User: The target is PRELI domain-containing protein 2-like isoform X1 from Lineus longissimus: MVIHIDVKHVFKYPIESVAHAHLNKYIIAKDNFVERIDTHEKKVDGLAGLVYRRRIATCTNVVPYLLRKLNLLNEPNIHLEEESWFYHRRRRLELKSRSLTWSHYALLSEESTFEPCETNTKWTVLRQHGMINIHGIGPLGRLIEMFAEGFLHQGVKRGLNNMEQLLHDHHGVPDSNVPSVNKEDGETHTTTNFHSSGT

The starting nanobody is: QVQLQESGGGLVQPGGSLRLSCAASGSTSDIFFVGWYRQVPGKERELVATILYTGRTAFADSARGRFTISRGNAKNTVYLQMNNLKPEDTAVYYCWSFQPFSPNGLTWGQGTQVTVSS

Structure prediction before any mutation:
Amino acid sequence: MVIHIDVKHVFKYPIESVAHAHLNKYIIAKDNFVERIDTHEKKVDGLAGLVYRRRIATCTNVVPYLLRKLNLLNEPNIHLEEESWFYHRRRRLELKSRSLTWSHYALLSEESTFEPCETNTKWTVLRQHGMINIHGIGPLGRLIEMFAEGFLHQGVKRGLNNMEQLLHDHHGVPDSNVPSVNKEDGETHTTTNFHSSGT
Amino acid sequence: QVQLQESGGGLVQPGGSLRLSCAASGSTSDIFFVGWYRQVPGKERELVATILYTGRTAFADSARGRFTISRGNAKNTVYLQMNNLKPEDTAVYYCWSFQPFSPNGLTWGQGTQVTVSS
Repeated sequence: MVIHIDVKHVFKYPIESVAHAHLNKYIIAKDNFVERIDTHEKKVDGLAGLVYRRRIATCTNVVPYLLRKLNLLNEPNIHLEEESWFYHRRRRLELKSRSLTWSHYALLSEESTFEPCETNTKWTVLRQHGMINIHGIGPLGRLIEMFAEGFLHQGVKRGLNNMEQLLHDHHGVPDSNVPSVNKEDGETHTTTNFHSSGT
Repeated sequence: QVQLQESGGGLVQPGGSLRLSCAASGSTSDIFFVGWYRQVPGKERELVATILYTGRTAFADSARGRFTISRGNAKNTVYLQMNNLKPEDTAVYYCWSFQPFSPNGLTWGQGTQVTVSS
């Protein structure tokens, strides 16, 4: 069974702020589900204005006891891979995420784009497509499908809410341009210290 | 932080009906599943029925076609309608809830006795 979700959301913040918030949301606003996120690869192409990252999130397995007859899903943690391409000059962020855990039984994937809103270039439009593909599970498959549907929808909702809260806390009222906020970490690598340049 | 209160159990004749209620209180906004398990003394608890916060439902084979599960208007109360009750339905019925994004996300009610006289 395959479950899809399509999301469009407008953040009333410039893409530089939204991209910064996204890259830091699991570091600053840790929750019970995402235990850790590690950057495994980072590439900077100065001529293309591109910053690429590949990160792996270690998440709590939240499916343990509800599905006692499905021992196949007993991993203590779930690993998700995120690739990001931030094009500074095009003012575009592209994300691709996929599950690394349970690849033989379930595949979670997500694709997202962030770009300036056409009607207000100080705002950012997110377009997101999420998918979960669950492979052939008998009668207990209905419970897993119901869990996955709820998990996908709630995960998207939680992700959007976390981003809005982080933007509000660090950037204030919509259209804020507070340059000093990007210095709060002090020891952050230069590849995360980009500023709005306009186009 | 979720608390569950069952009601509606009792004694009923074979072929009769009962409606169980489960009222959830506390931090209920992130509940995925609310449902019912039952336990016969000396046996394991078994799933009876569950409802996802989206309204989708699932039933054990023993309950399909006889039982229905629904959510009340306020959405903090879940009902199990049990029809055509049989002596083998005699058990303690436990309301159960699950919140996947909470560290103590699995919650049980105190149980309510259902007795179907033979």

How does it sit on the target?

Reply: It mainly covers a helical stretch, target Arg142 to Arg158. Binder Phe32, Phe33, Phe98 and Phe101 meet a hydrophobic patch around target Met146, Phe147 and Phe151, while binder Arg56 forms a salt bridge with target Glu149. Numbering is sequential along each chain, not an antibody scheme. All structures and binding changes here are computed predictions, not observations.

User: What do F32I and A58F together do to affinity?

Reply: They raise predicted affinity greatly, and this design becomes the parent for further changes. In CDR1, Ile32 keeps target Gly150 and Gln154 but gives up Phe147 and Phe151. In CDR2, Phe58 lies against target Leu140, Leu143 and Met146, plausibly burying more hydrophobic surface than alanine. Neither change can be credited alone.

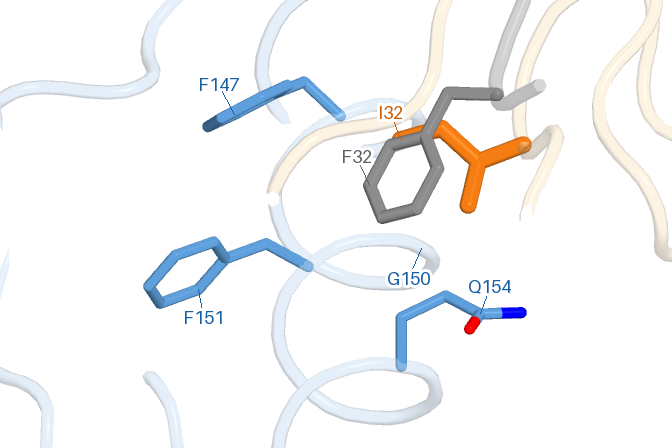
F32I beside target Phe147, Gly150, Phe151 and Gln154, with the old side chain gray, the new orange and the target blue. Each close-up shows one of several predicted models, with close polar atoms joined by dashes; the discussion ignores those that don't recur across predictions.

User: Rank L52E with Y53F against the parent: which binds more strongly?

Reply: The parent is predicted to, so it stays. In CDR2, Glu52 gains a hydrogen bond to the target's Gly150 backbone but brings negative charge near target Glu149. Binder Phe53 retains tyrosine's contacts with target Gly150 and His153. Repulsion is a plausible cause, though the changes aren't separated.

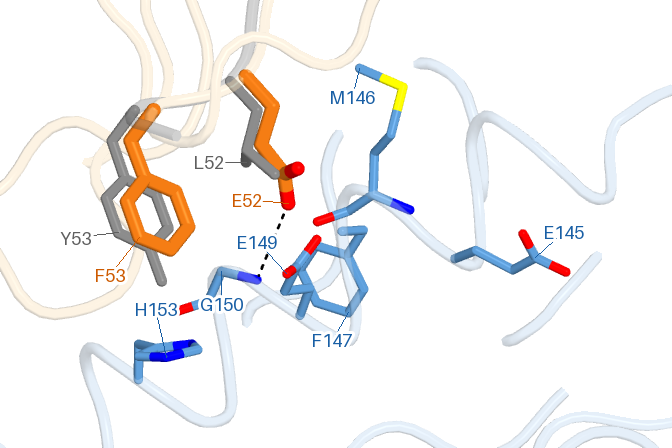
L52E and Y53F near target Met146, Glu149, Gly150 and His153.

User: Is the effect of L106E positive, negative or null?

Reply: Positive in the prediction, and it is carried forward. Leu106 in CDR3 has no steady target contact. Glutamate reaches target Pro64 and Tyr65, hydrogen-bonds to the latter's backbone and forms a salt bridge with Arg68. That pairing probably helps, even though binder Asp30 loses its salt bridge with target Lys157.

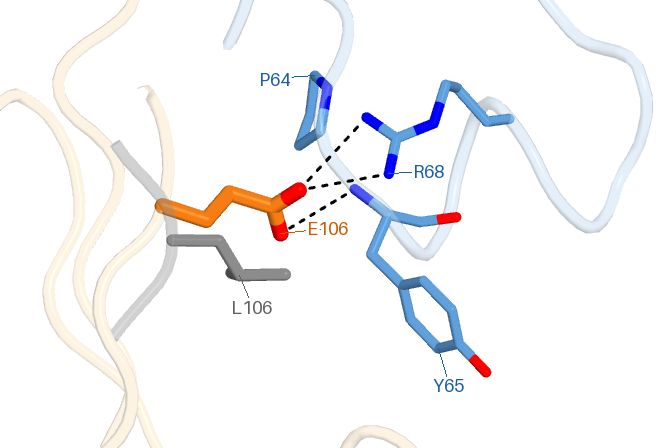
L106E with target Pro64, Tyr65 and Arg68.

User: What does G105R do to affinity?

Reply: It raises computed affinity and joins the parent. Where glycine makes no lasting contact, Arg105 in CDR3 rests on target Val62 and hydrogen-bonds to the backbone of target Asn32. Its length and polar tip seem suited to reaching these loops.

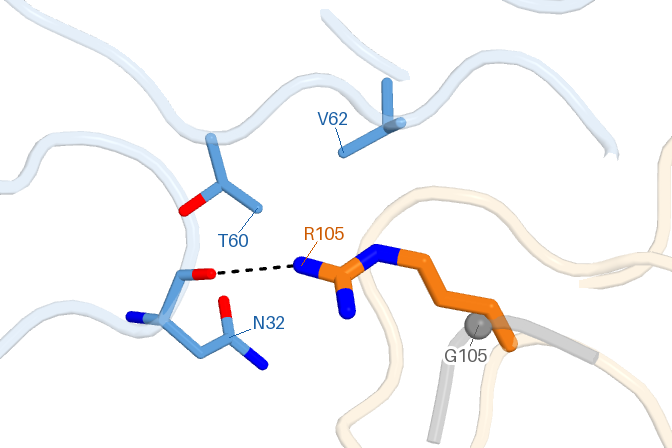
G105R near target Asn32, Thr60 and Val62.

User: Does F33L in the binder favour binding or disfavour it?

Reply: Neither, the prediction suggests, so the parent stays. This CDR1 phenylalanine touches target Leu143, Met146 and Phe147, while leucine keeps only Met146. Either those extra contacts add little, or a regained hydrogen bond from binder Glu106 to target Tyr65 compensates.

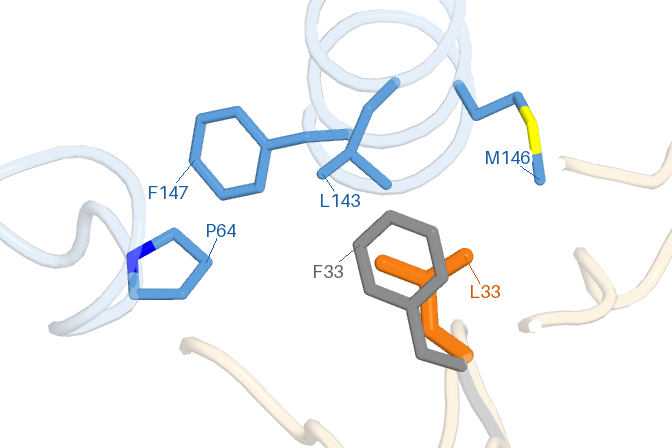
F33L beside target Leu143, Met146 and Phe147.

User: What do D30Y and F101R do to affinity?

Reply: They lower predicted affinity sharply and are dropped. In CDR1, Tyr30 loses aspartate's backbone hydrogen bond to target Gln154. In CDR3, Arg101 still sits among target Phe33, Phe151 and Arg158, a hydrophobic and positive setting that probably suits a neutral ring better. Either change could be responsible.

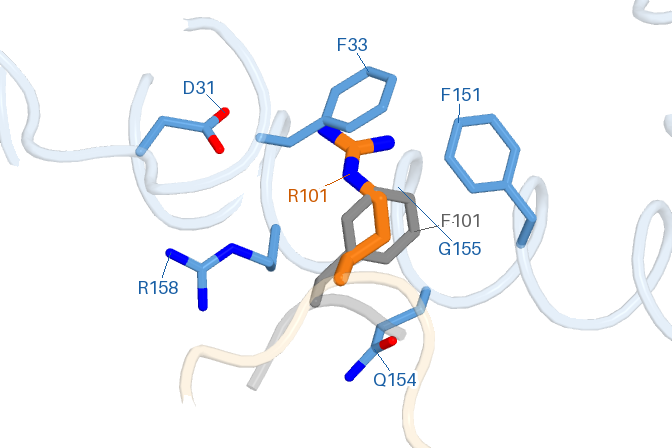
F101R among target Phe33, Phe151, Gln154 and Arg158.

User: Which binds more strongly, L52S or the parent?

Reply: Neither; they are modelled as equivalent, and leucine stays. Binder Ser52 keeps target Met146 and loses Glu149, while binder Asp30 regains its salt bridge with target Lys157. Leucine's bulk appears dispensable here.

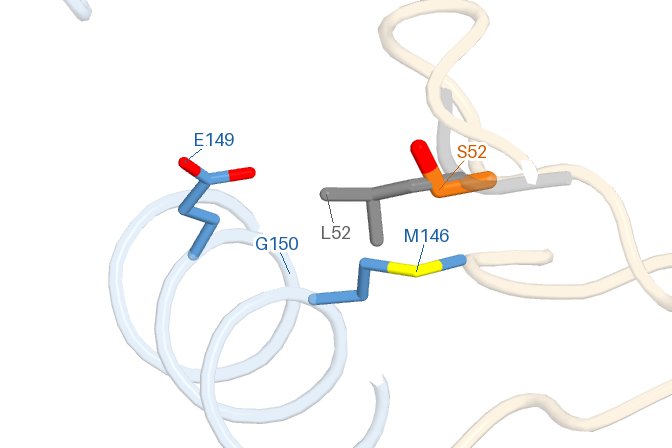
L52S near target Met146, Glu149 and Gly150.

User: Is F98V positive, negative or null for affinity?

Reply: Negative, by prediction, so it isn't kept. Val98 in CDR3 meets target Pro64 and Phe147, just as phenylalanine does. The contacts don't explain the drop, though a smaller side chain may fill that space less well.

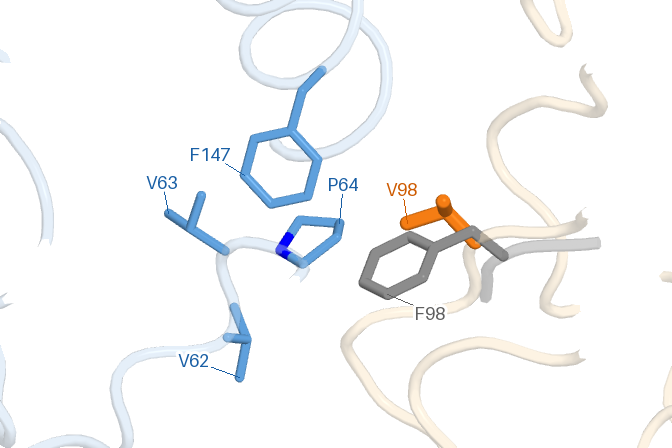
F98V with target Val62, Val63, Pro64 and Phe147.

User: And what does F98I do?

Reply: It reduces expected affinity greatly, so binder Phe98 remains. Target Pro64 and Phe147 are again the partners, suggesting that a branched aliphatic group can't replace the flat ring. Binder Ser29 also loses its backbone hydrogen bond to target Lys157, which may partly explain why isoleucine fares worse than valine.

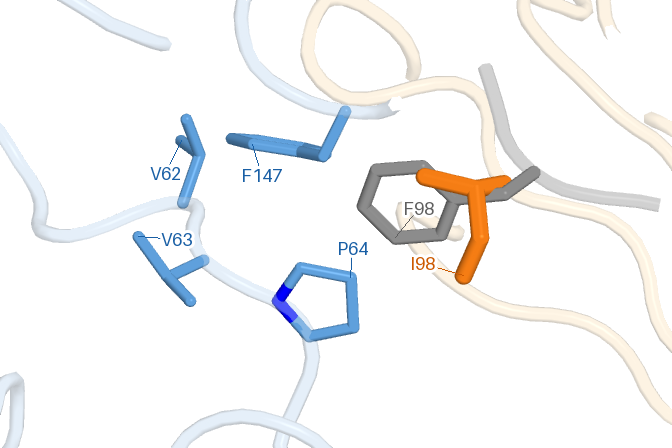
F98I with target Val62, Val63, Pro64 and Phe147.

User: Does the binder change F33W favour binding or disfavour it?

Reply: It disfavours predicted binding and is set aside. Tryptophan keeps target Leu143, Met146 and Phe147 and adds Leu66. However, binder Ile32 loses target Phe147, and binder Ser29 its bond to target Lys157. The larger ring may shift CDR1.

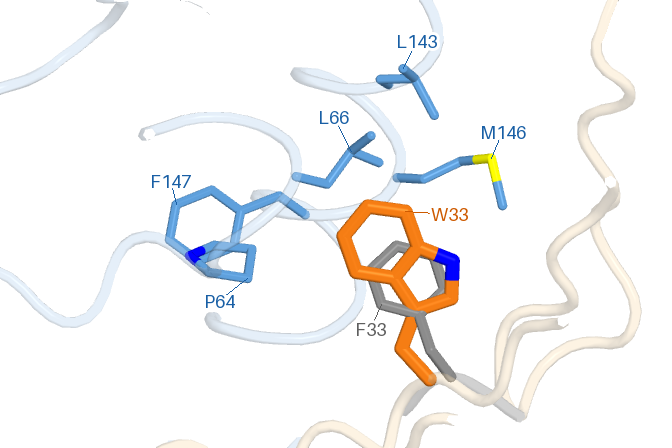
F33W beside target Leu66, Leu143, Met146 and Phe147.

User: What happens to affinity with D30L and F101Y?

Reply: Computed affinity falls steeply, so the parent stands. Binder Leu30 only grazes target Gln154, where aspartate makes a backbone hydrogen bond, and neighbouring Ser29 loses its bonds to target Gln154 and Lys157. Binder Tyr101 keeps the ring's packing and bonds to target Phe151's backbone, but loses backbone bonds to target Asn32 and Arg158. The lost anchoring probably matters, but neither change is isolated.

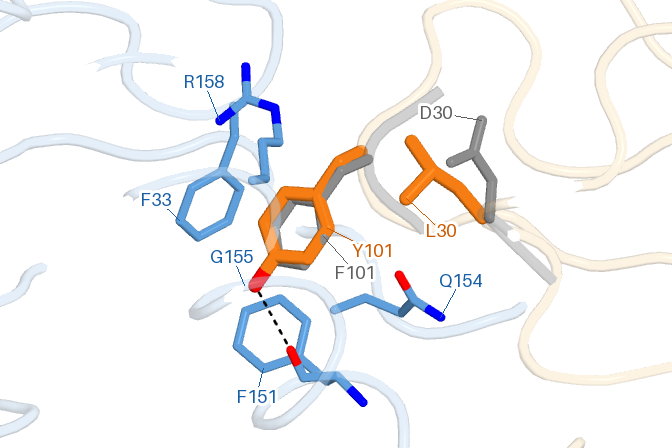
F101Y and D30L near target Phe33, Phe151, Gln154 and Arg158.

User: How does L52R rank against the parent?

Reply: The parent is predicted to bind far more strongly and is retained. Binder Arg52 keeps leucine's contacts with target Met146 and Glu149 and adds a salt bridge to the latter. Yet binder Tyr53 comes away from target Gly150 and His153, so accommodating the long side chain may cost more than the charge pair returns.

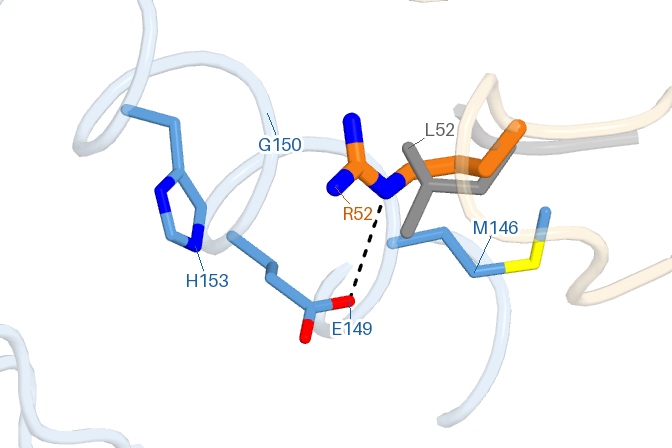
L52R beside target Met146, Glu149, Gly150 and His153.

User: Is the combined effect of F33L and Y53F positive, negative or null?

Reply: Null, as modelled, and neither is carried forward. Binder Leu33 again keeps only target Met146, while binder Phe53 covers target Gly150 and His153 as tyrosine does. Since F33L alone is neutral too, the tyrosine hydroxyl seems to contribute little.

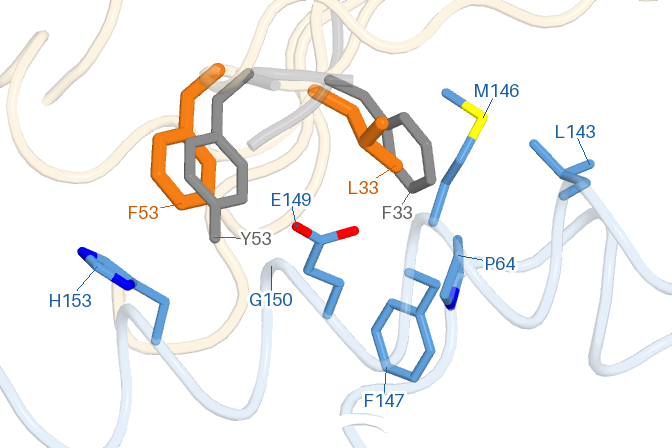
F33L and Y53F near target Met146, Phe147, Gly150 and His153.

User: What does T50F do to affinity?

Reply: It reduces predicted affinity greatly, so threonine stays. Thr50 in CDR2 just brushes target Leu143 and Met146. Phenylalanine presses against both, but binder Phe33 loses target Leu143 and binder Ile32 loses target Phe147. The new ring may compete for surface that is already covered.

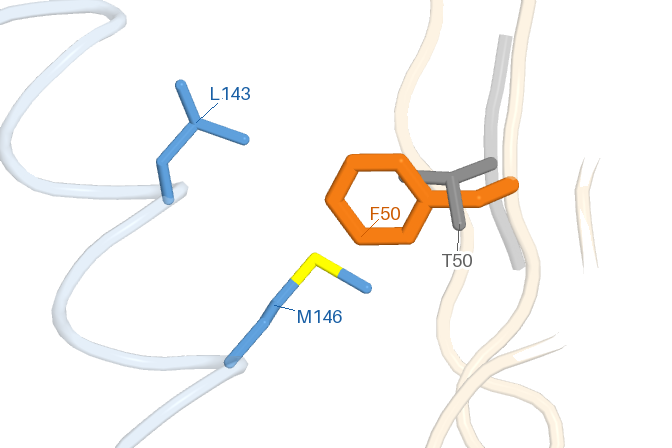
T50F with target Leu143 and Met146.

User: Do Y53F and R105P together favour binding or disfavour it?

Reply: Neither, according to the prediction, leaving the parent in place. Binder Phe53 keeps target Gly150 and His153. Binder Pro105 loses arginine's hydrogen bond to target Asn32 but retains Val62 and adds Tyr65. New packing may offset the lost bond, so positive charge doesn't look essential there.

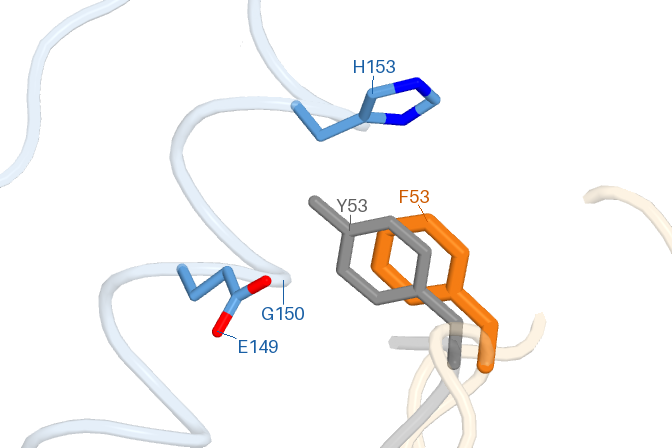
Y53F beside target Glu149, Gly150 and His153.

User: What does I32Y do to the binder's affinity?

Reply: It lowers expected affinity sharply and isn't kept. Binder Tyr32 hydrogen-bonds to the backbone of target Gly150 and Phe151 but gives up Phe147, and binder Ser29 loses its bonds to target Gln154 and Lys157. The bulky ring may keep CDR1 from settling against the helix.

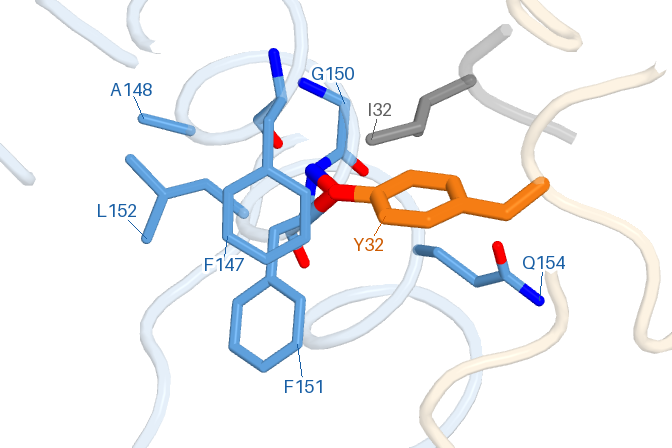
I32Y near target Phe147, Gly150, Phe151 and Gln154.

User: Which design is best overall?

Reply: The one carrying F32I, A58F, L106E and G105R. It is predicted to bind far better than the start, with a confidently modelled interface.

Its sequence is: QVQLQESGGGLVQPGGSLRLSCAASGSTSDIIFVGWYRQVPGKERELVATILYTGRTFFADSARGRFTISRGNAKNTVYLQMNNLKPEDTAVYYCWSFQPFSPNRETWGQGTQVTVSS

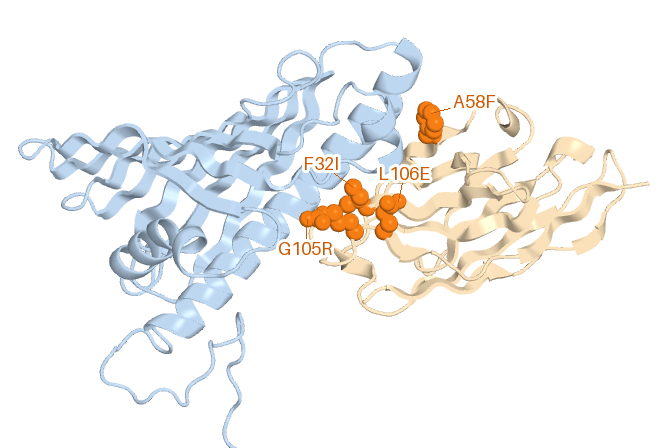
The final complex, with the target pale blue, the binder pale orange and the changed side chains as orange spheres.

User: What does this target want from a binder?

Reply: The predictions favour closely fitted hydrophobic side chains along its helix. In the binder, that means an aromatic Phe98 against target Pro64 and Phe147, with Ile32 and Phe58 supported as a pair. They also favour keeping binder Asp30 and Phe101, though these are only ever replaced together, and preserving the backbone hydrogen bonds around them.

At the edge, they favour an acidic binder Glu106, which meets target Arg68 when introduced, although that contact isn't steady in the final design. Binder position 105 appears to benefit from a side chain that reaches target Val62.

The binder's predicted affinity tolerates leucine at 33, serine at 52 and apparently phenylalanine at 53. The predictions argue against valine or isoleucine at 98, arginine and probably glutamate at 52, and added bulk such as Tyr32, Trp33 or Phe50. A new contact seems worth little here if it unsettles its neighbours.